# A minibinder for the glucose PTS transporter subunit EIIB

The starting design was a 69-residue minibinder modelled with its strands against the glucose PTS transporter subunit EIIB from Bacilli, possibly one domain of a longer protein. All structures and binding outcomes here came from computation rather than experiment.

Target sequence: MAQKDYSQLAKAIVAGVGGKENIDSLIHCITRLRFYLKDESKAQTETIKALDGVINVQKASGQYQVVIGNQVTAVYDAVIAEIGADFADEDETAQVVAKTKRKQNLTPWGT

Starting binder: SLEAIVEYAKENPDSPEYKALRDYLRERGKELLDFMPEENGVLVLYMEDGEQGAITLTAREFLAILAAA

The two are predicted to dock like this:
Amino acid sequence: MAQKDYSQLAKAIVAGVGGKENIDSLIHCITRLRFYLKDESKAQTETIKALDGVINVQKASGQYQVVIGNQVTAVYDAVIAEIGADFADEDETAQVVAKTKRKQNLTPWGT
Amino acid sequence: SLEAIVEYAKENPDSPEYKALRDYLRERGKELLDFMPEENGVLVLYMEDGEQGAITLTAREFLAILAAA
């Protein structure tokens, strides 16, 4: 129902992973934000899991993964807006660029 | 272990294990998005009629789906 600006969620996720200075880089897949953190012990996993819009947190493949679901691209963009484009991993560019759609989310009718 | 099977299937979308879960959901009108282990089984994310959904399968249910493929 609600169309949301993800800036507040993005700020909370960045703070939860230990802040911008604790992030080496970020990519995303179809459903998950995949952080490469300098020190995973700084991440507040239970706080992040409790955020509205976060489904789960997984630690795998040397990554701290925040599961968002089908809104992940919008949340990723909001996180990059908070921390800066230099944090984007080049592998993400190859995986994501081909998927540009107007919208097909739950908000059909903005104007 | 359950975690190992889930991890293998996630990393191998051409595997019979992945396809079994995908096909199980497709028969029920759902498109697989993601799945992950959790304490009481396997959390599965899917799309149905343009909306995201989630279901938790027990370990037994998950393994039965894979075995039926």

On the binder's first strand, Asp34 packed against and hydrogen-bonded to target Thr31 and formed a salt bridge with target Arg32. Binder Phe35 made a backbone hydrogen bond to that arginine, and Met36 lay across target Asn56, Gln58 and Val67. On the second strand, Leu45 rested on target Ile55 and Met47 on target Asn70. Third-strand Gln52 packed against target Gly69 and Asn70, hydrogen-bonding to the latter's backbone. Lys10, on the binder's first helix, sat near the similarly charged target Arg32.

Each candidate carried swaps in the binder and was compared with the incumbent, the best design up to that point.

## Asp34 to Asn, Gln52 to Glu

Asp34 to Asn with Gln52 to Glu was evaluated, and the prediction was strongly unfavorable. No reliable pose emerged. Asparagine lacks the charge that paired with target Arg32, and glutamate cannot donate a hydrogen bond to the backbone of target Asn70 as glutamine can. Either loss may have mattered.

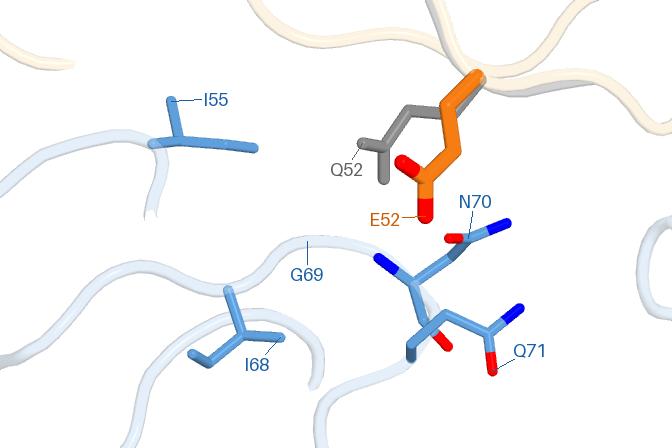
Gln52 to Glu laid onto the earlier pose near target Gly69 and Asn70, with the old side chain gray, the new one orange and target residues blue. The close-ups each come from a single predicted structure, whose polar contacts are dashed; a bond that most other predictions lack is treated as absent in the text.

## Glu3 to Arg, Leu33 to Met, Leu43 to Met

With Glu3 to Arg, Leu33 to Met and Leu43 to Met, the candidate was predicted to perform better than the incumbent, and replaced it. Both leucines had only grazed the target. Met33 now packed against target Thr31 and Asn70, and Met43 against target Ile55 and Asn56, perhaps through methionine's longer, more flexible reach. Arg3 brushed target Gln58. Binder Glu38 gained a hydrogen bond to target Asn56, while Lys10 came near target Arg34, another positive charge. No single swap could be credited.

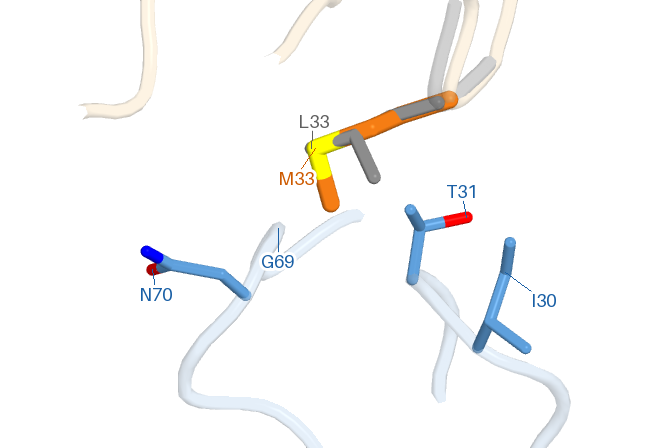
Leu33 to Met beside target Ile30, Thr31, Gly69 and Asn70.

## Met36 to Leu, Leu45 to Ala

Predicted binding under Met36 to Leu and Leu45 to Ala was severely impaired, with no dependable placement. Branched leucine may have fitted poorly where methionine spanned target Asn56, Gln58 and Val67, and alanine may have fallen short of target Ile55.

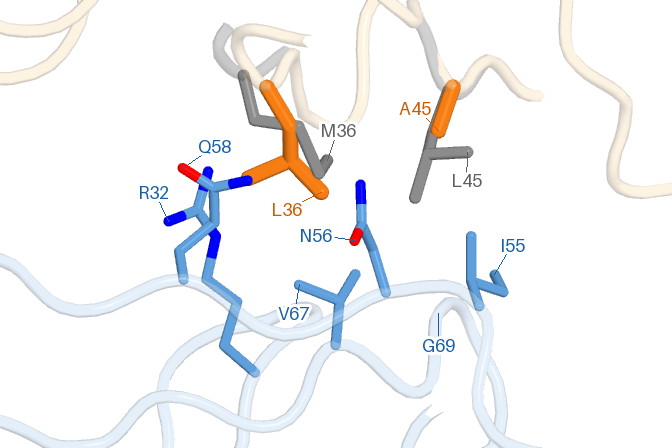
Met36 to Leu and Leu45 to Ala on the earlier pose, near target Ile55, Asn56, Gln58 and Val67.

## Gly53 to Ala, Ile55 to Met

The binder's third strand received Gly53 to Ala and Ile55 to Met. The computed outcome was an improvement, and both were carried forward. Neither position touched the target steadily before or after, so contacts did not explain the gain.

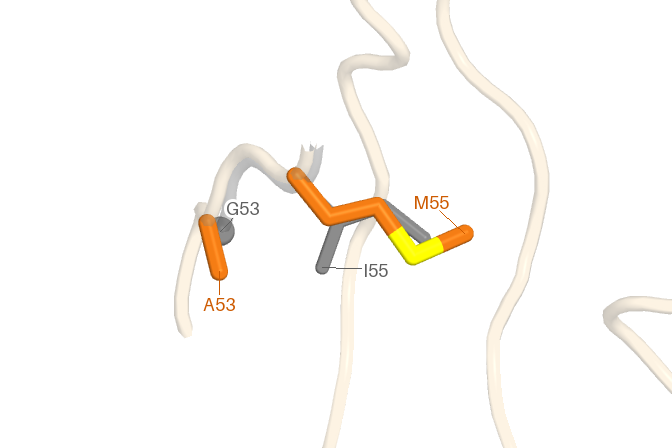
Gly53 to Ala and Ile55 to Met, with no target residue close enough to draw.

## Lys10 to Pro, Thr58 to Ser

With Lys10 to Pro and Thr58 to Ser, affinity was expected to stay about the same, and the incumbent remained. Proline removed the positive charge near target Arg32 and Arg34 and only skimmed Arg32. Its tendency to disrupt helices may have offset any relief. Binder position 58, in a loop, had no lasting contact either way.

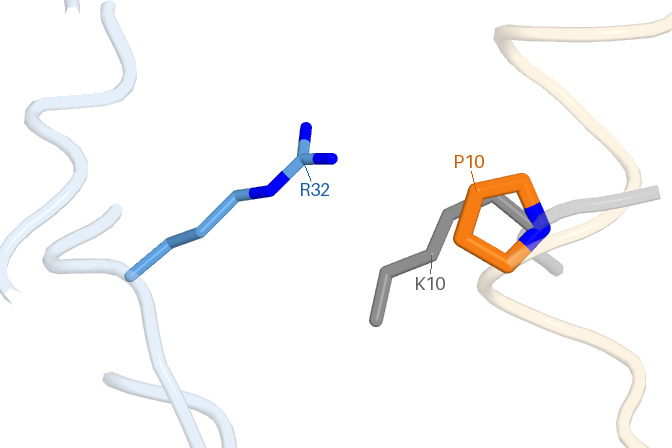
Lys10 to Pro near target Arg32, with the old binder laid onto the new pose.

## Ile5 to Arg, Thr58 to Ser

Ile5 to Arg with Thr58 to Ser drew a favorable prediction and became the incumbent. Neither helix position 5 nor loop position 58 held a target contact, although binder Lys10 now packed against target Arg32. The serine had also appeared in the preceding neutral candidate, which hinted at a role for Arg5 without isolating it.

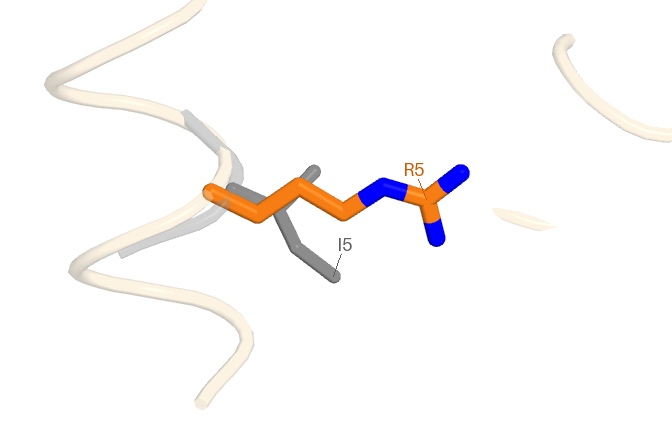
Ile5 to Arg, with no target residue within drawing range.

## Glu38 to Asn, Leu45 to Glu

The form with Glu38 to Asn and Leu45 to Glu was predicted to perform far worse than the incumbent, and its position was uncertain. Loop residue Glu38 had by then only grazed target Asn56. The likelier cost was putting a charge where leucine had covered hydrophobic target Ile55.

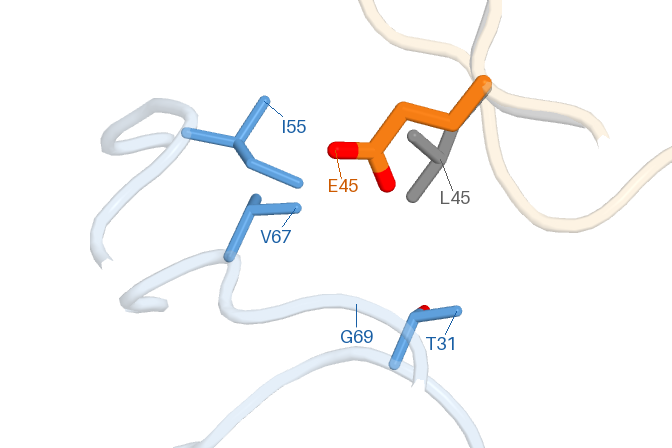
Leu45 to Glu on the earlier pose, near target Ile55 and Val67.

## Lys10 to Tyr, Leu45 to Lys

Modelled binding under Lys10 to Tyr and Leu45 to Lys was badly impaired, leaving no trustworthy pose. Tyrosine replaced the lysine lying against target Arg32 with a bulky ring. A positive charge may have suited target Ile55 no better than a negative one.

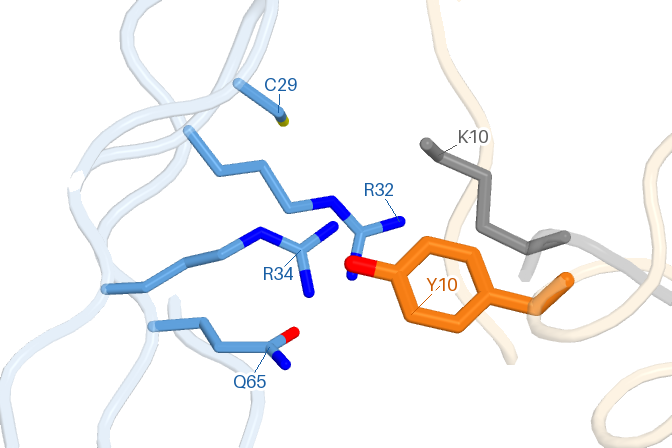
Lys10 to Tyr on the earlier pose, near target Arg32 and Arg34.

## Asp34 to Lys, Gln52 to Glu

The binder was given Asp34 to Lys and Gln52 to Glu. The predicted outcome was a steep decline, without a settled arrangement. Lysine would repel target Arg32 where aspartate had attracted it, and glutamate again removed the hydrogen-bond donor beside target Asn70.

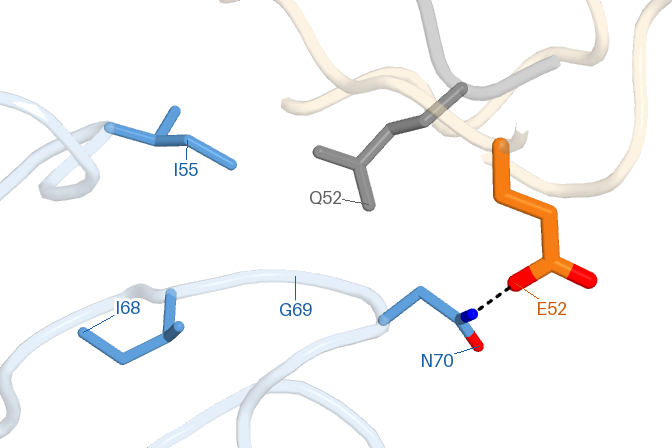
Gln52 to Glu beside target Ile68, Gly69 and Asn70.

## Met36 to Ala, Leu45 to Ser

With Met36 to Ala and Leu45 to Ser, affinity was expected to fall sharply. The binder could not be placed reliably. Both side chains shrank, probably uncovering the hydrophobic patch at target Val67 and Ile55.

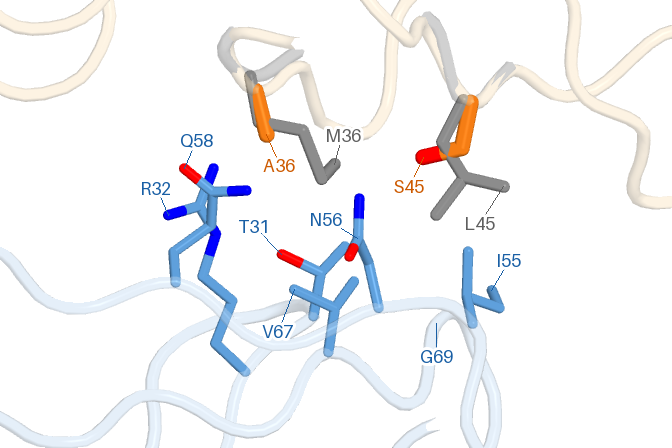
Met36 to Ala and Leu45 to Ser on the earlier pose, near target Ile55, Asn56, Gln58 and Val67.

## Pro37 to Asp, Met47 to Ile, Gln52 to Ala

For Pro37 to Asp, Met47 to Ile and Gln52 to Ala, the computed call was strongly unfavorable, and the pose was unresolved. Pro37 had made a backbone hydrogen bond to target Gln58, possibly aided by its rigidity. Met47 had only brushed target Asn70, whereas Gln52 had made a hydrogen bond there that alanine's side chain cannot.

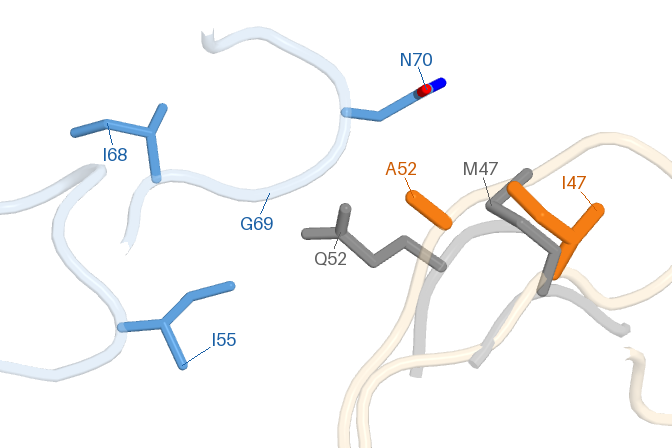
Gln52 to Ala and Met47 to Ile beside target Gly69 and Asn70.

## Met33 to Pro, Met36 to Glu

The candidate with Met33 to Pro and Met36 to Glu performed far worse than the incumbent in the modelling, with no credible pose. Met33 had covered target Thr31, Gly69 and Asn70. Proline could have distorted the strand, while glutamate would bring charge toward target Val67.

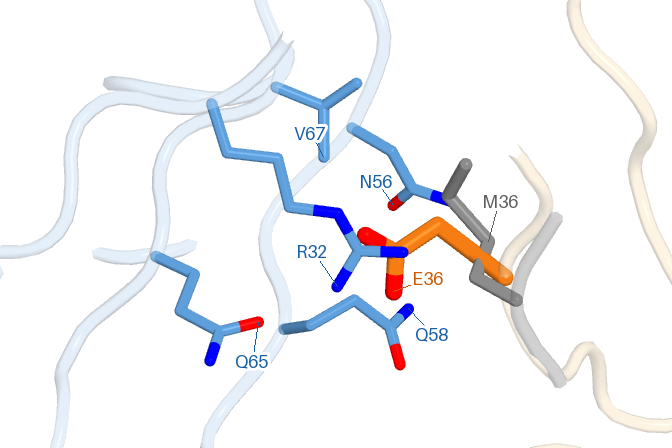
Met36 to Glu on the earlier pose, near target Asn56, Gln58 and Val67.

## Glu11 to Asp, Gln52 to Ser

Predicted binding under Glu11 to Asp and Gln52 to Ser was greatly impaired. Helix residue Glu11 had formed a salt bridge with target Arg34, which aspartate lost. Ser52 dropped the hydrogen bond and merely grazed target Asn70. Both replacements were plausibly too short. Binder Met43 also stopped packing against target Ile55.

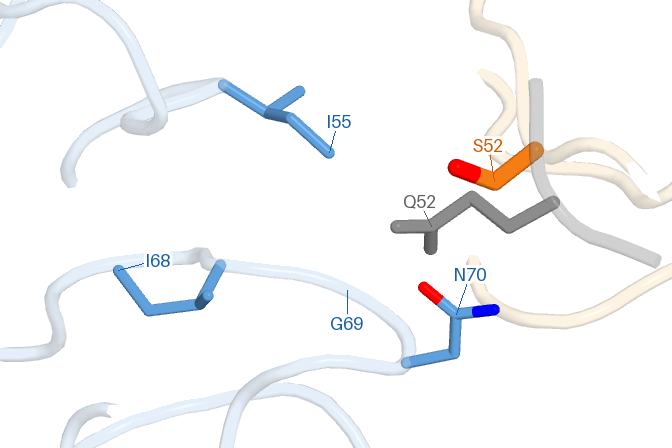
Gln52 to Ser beside target Gly69 and Asn70.

## Arg3 to Met, Phe35 to His

The binder took Arg3 to Met and Phe35 to His. The computed outcome was a large decline. Met3 lost a faint contact with target Gln58, and His35 kept the backbone hydrogen bond to target Arg32. However, the pose shifted: binder Lys10 and Met43 lost their packing on target Arg32 and Ile55, and Glu11 its salt bridge. Phenylalanine may have supported the binder's own fold.

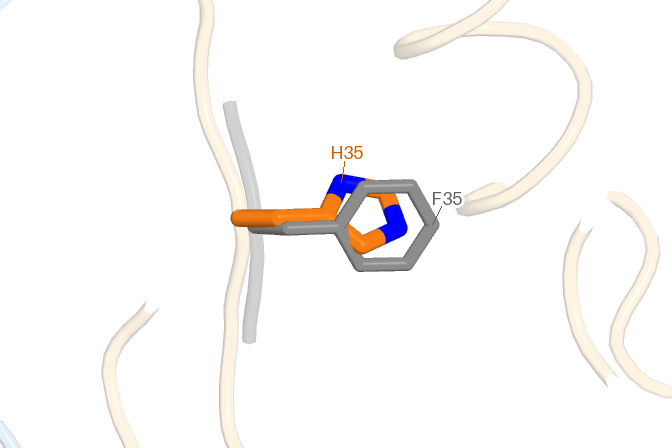
Phe35 to His with the old binder laid onto the new pose and no target residue near enough to draw.

## Lys10 to Gln, Gln52 to Pro

With Lys10 to Gln and Gln52 to Pro, affinity was expected to drop steeply. Gln10 traded the position beside the target's arginines for a hydrogen bond to target Gln58, while binder Pro37 lost its own bond to that residue. Pro52 still packed against target Asn70, but gave up the hydrogen bond and the contact with target Gly69, a plausible cost.

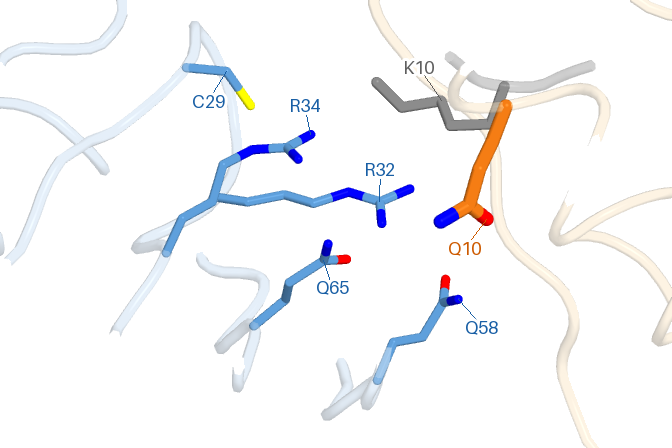
Lys10 to Gln near target Arg32, Arg34 and Gln58.

## Phe35 to Tyr, Gln52 to Asn

Phe35 to Tyr with Gln52 to Asn drew a strongly unfavorable prediction. Tyr35 retained the backbone bond to target Arg32, but binder Lys10 no longer packed there and Glu11 lost its salt bridge. Asn52 lay against target Asn70 without hydrogen-bonding or covering target Gly69, suggesting that the amide needed glutamine's extra length.

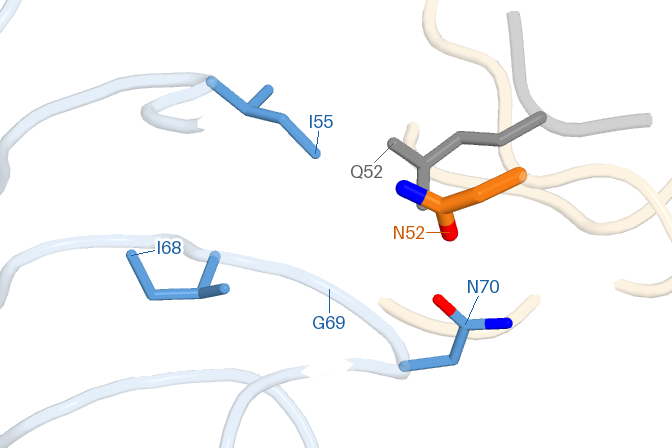
Gln52 to Asn beside target Gly69 and Asn70.

## Glu7 to Lys, Met33 to Ala, Asp34 to Ser

The form with Glu7 to Lys, Met33 to Ala and Asp34 to Ser was predicted to perform far below the incumbent, and lacked a convincing pose. Helix residue Glu7 had only skimmed target Lys59 and Ala60. The strand swaps probably cost more, removing both the methionine over target Thr31 and the charge partner of target Arg32.

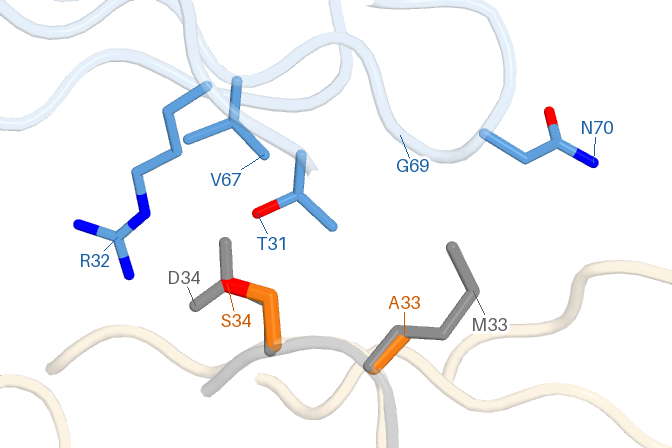
Asp34 to Ser and Met33 to Ala on the earlier pose, near target Thr31, Arg32 and Asn70.

## Met33 to Thr, Pro37 to Leu

Computed binding under Met33 to Thr and Pro37 to Leu was heavily impaired. The shorter threonine only brushed target Ile30 and Thr31, losing target Gly69 and Asn70. Leu37 made glancing contact with target Gln58 in place of the backbone hydrogen bond.

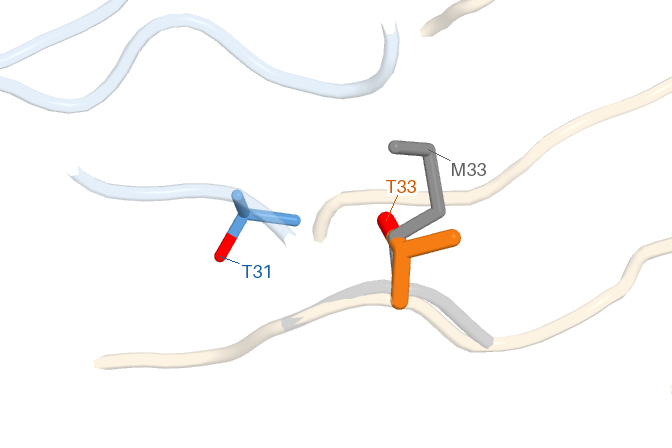
Met33 to Thr near target Thr31, with the old binder laid onto the new pose.

## The best design and what the target wanted

The best design carried Glu3 to Arg, Ile5 to Arg, Leu33 to Met, Leu43 to Met, Gly53 to Ala, Ile55 to Met and Thr58 to Ser. It was predicted to bind far better than the start, with a confidently modelled interface.

Final binder: SLRARVEYAKENPDSPEYKALRDYLRERGKELMDFMPEENGVMVLYMEDGEQAAMTLSAREFLAILAAA

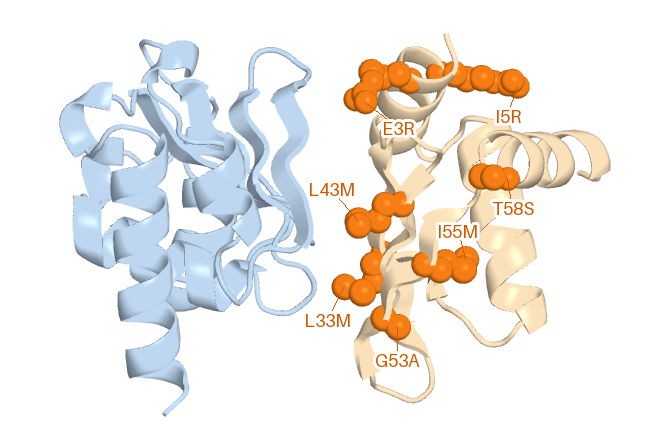
The final complex, with the target pale blue, the binder pale orange and side chains that differ from the start as orange spheres.

Because swaps always came in groups, preferences at single positions remained inferences. The predictions favored long, nonpolar side chains on the binder's strands: Met33 over target Thr31, Gly69 and Asn70, Met36 over target Asn56, Gln58 and Val67, and Met43 and Leu45 at target Ile55. They also favored acids facing the target's arginines, with binder Asp34 at Arg32 and binder Glu11 at Arg34. Binder Gln52 supplied an amide long enough to reach the backbone of target Asn70, while Phe35 and Pro37 held backbone bonds to target Arg32 and Gln58.

Binder Lys10 appeared more negotiable, and some predicted gains came from positions with no target contact. The predictions argued against shrinking or charging binder positions 36 and 45, shortening 11 or 33, removing the acid at 34, making the ring at 35 more polar, or replacing Pro37 or Gln52.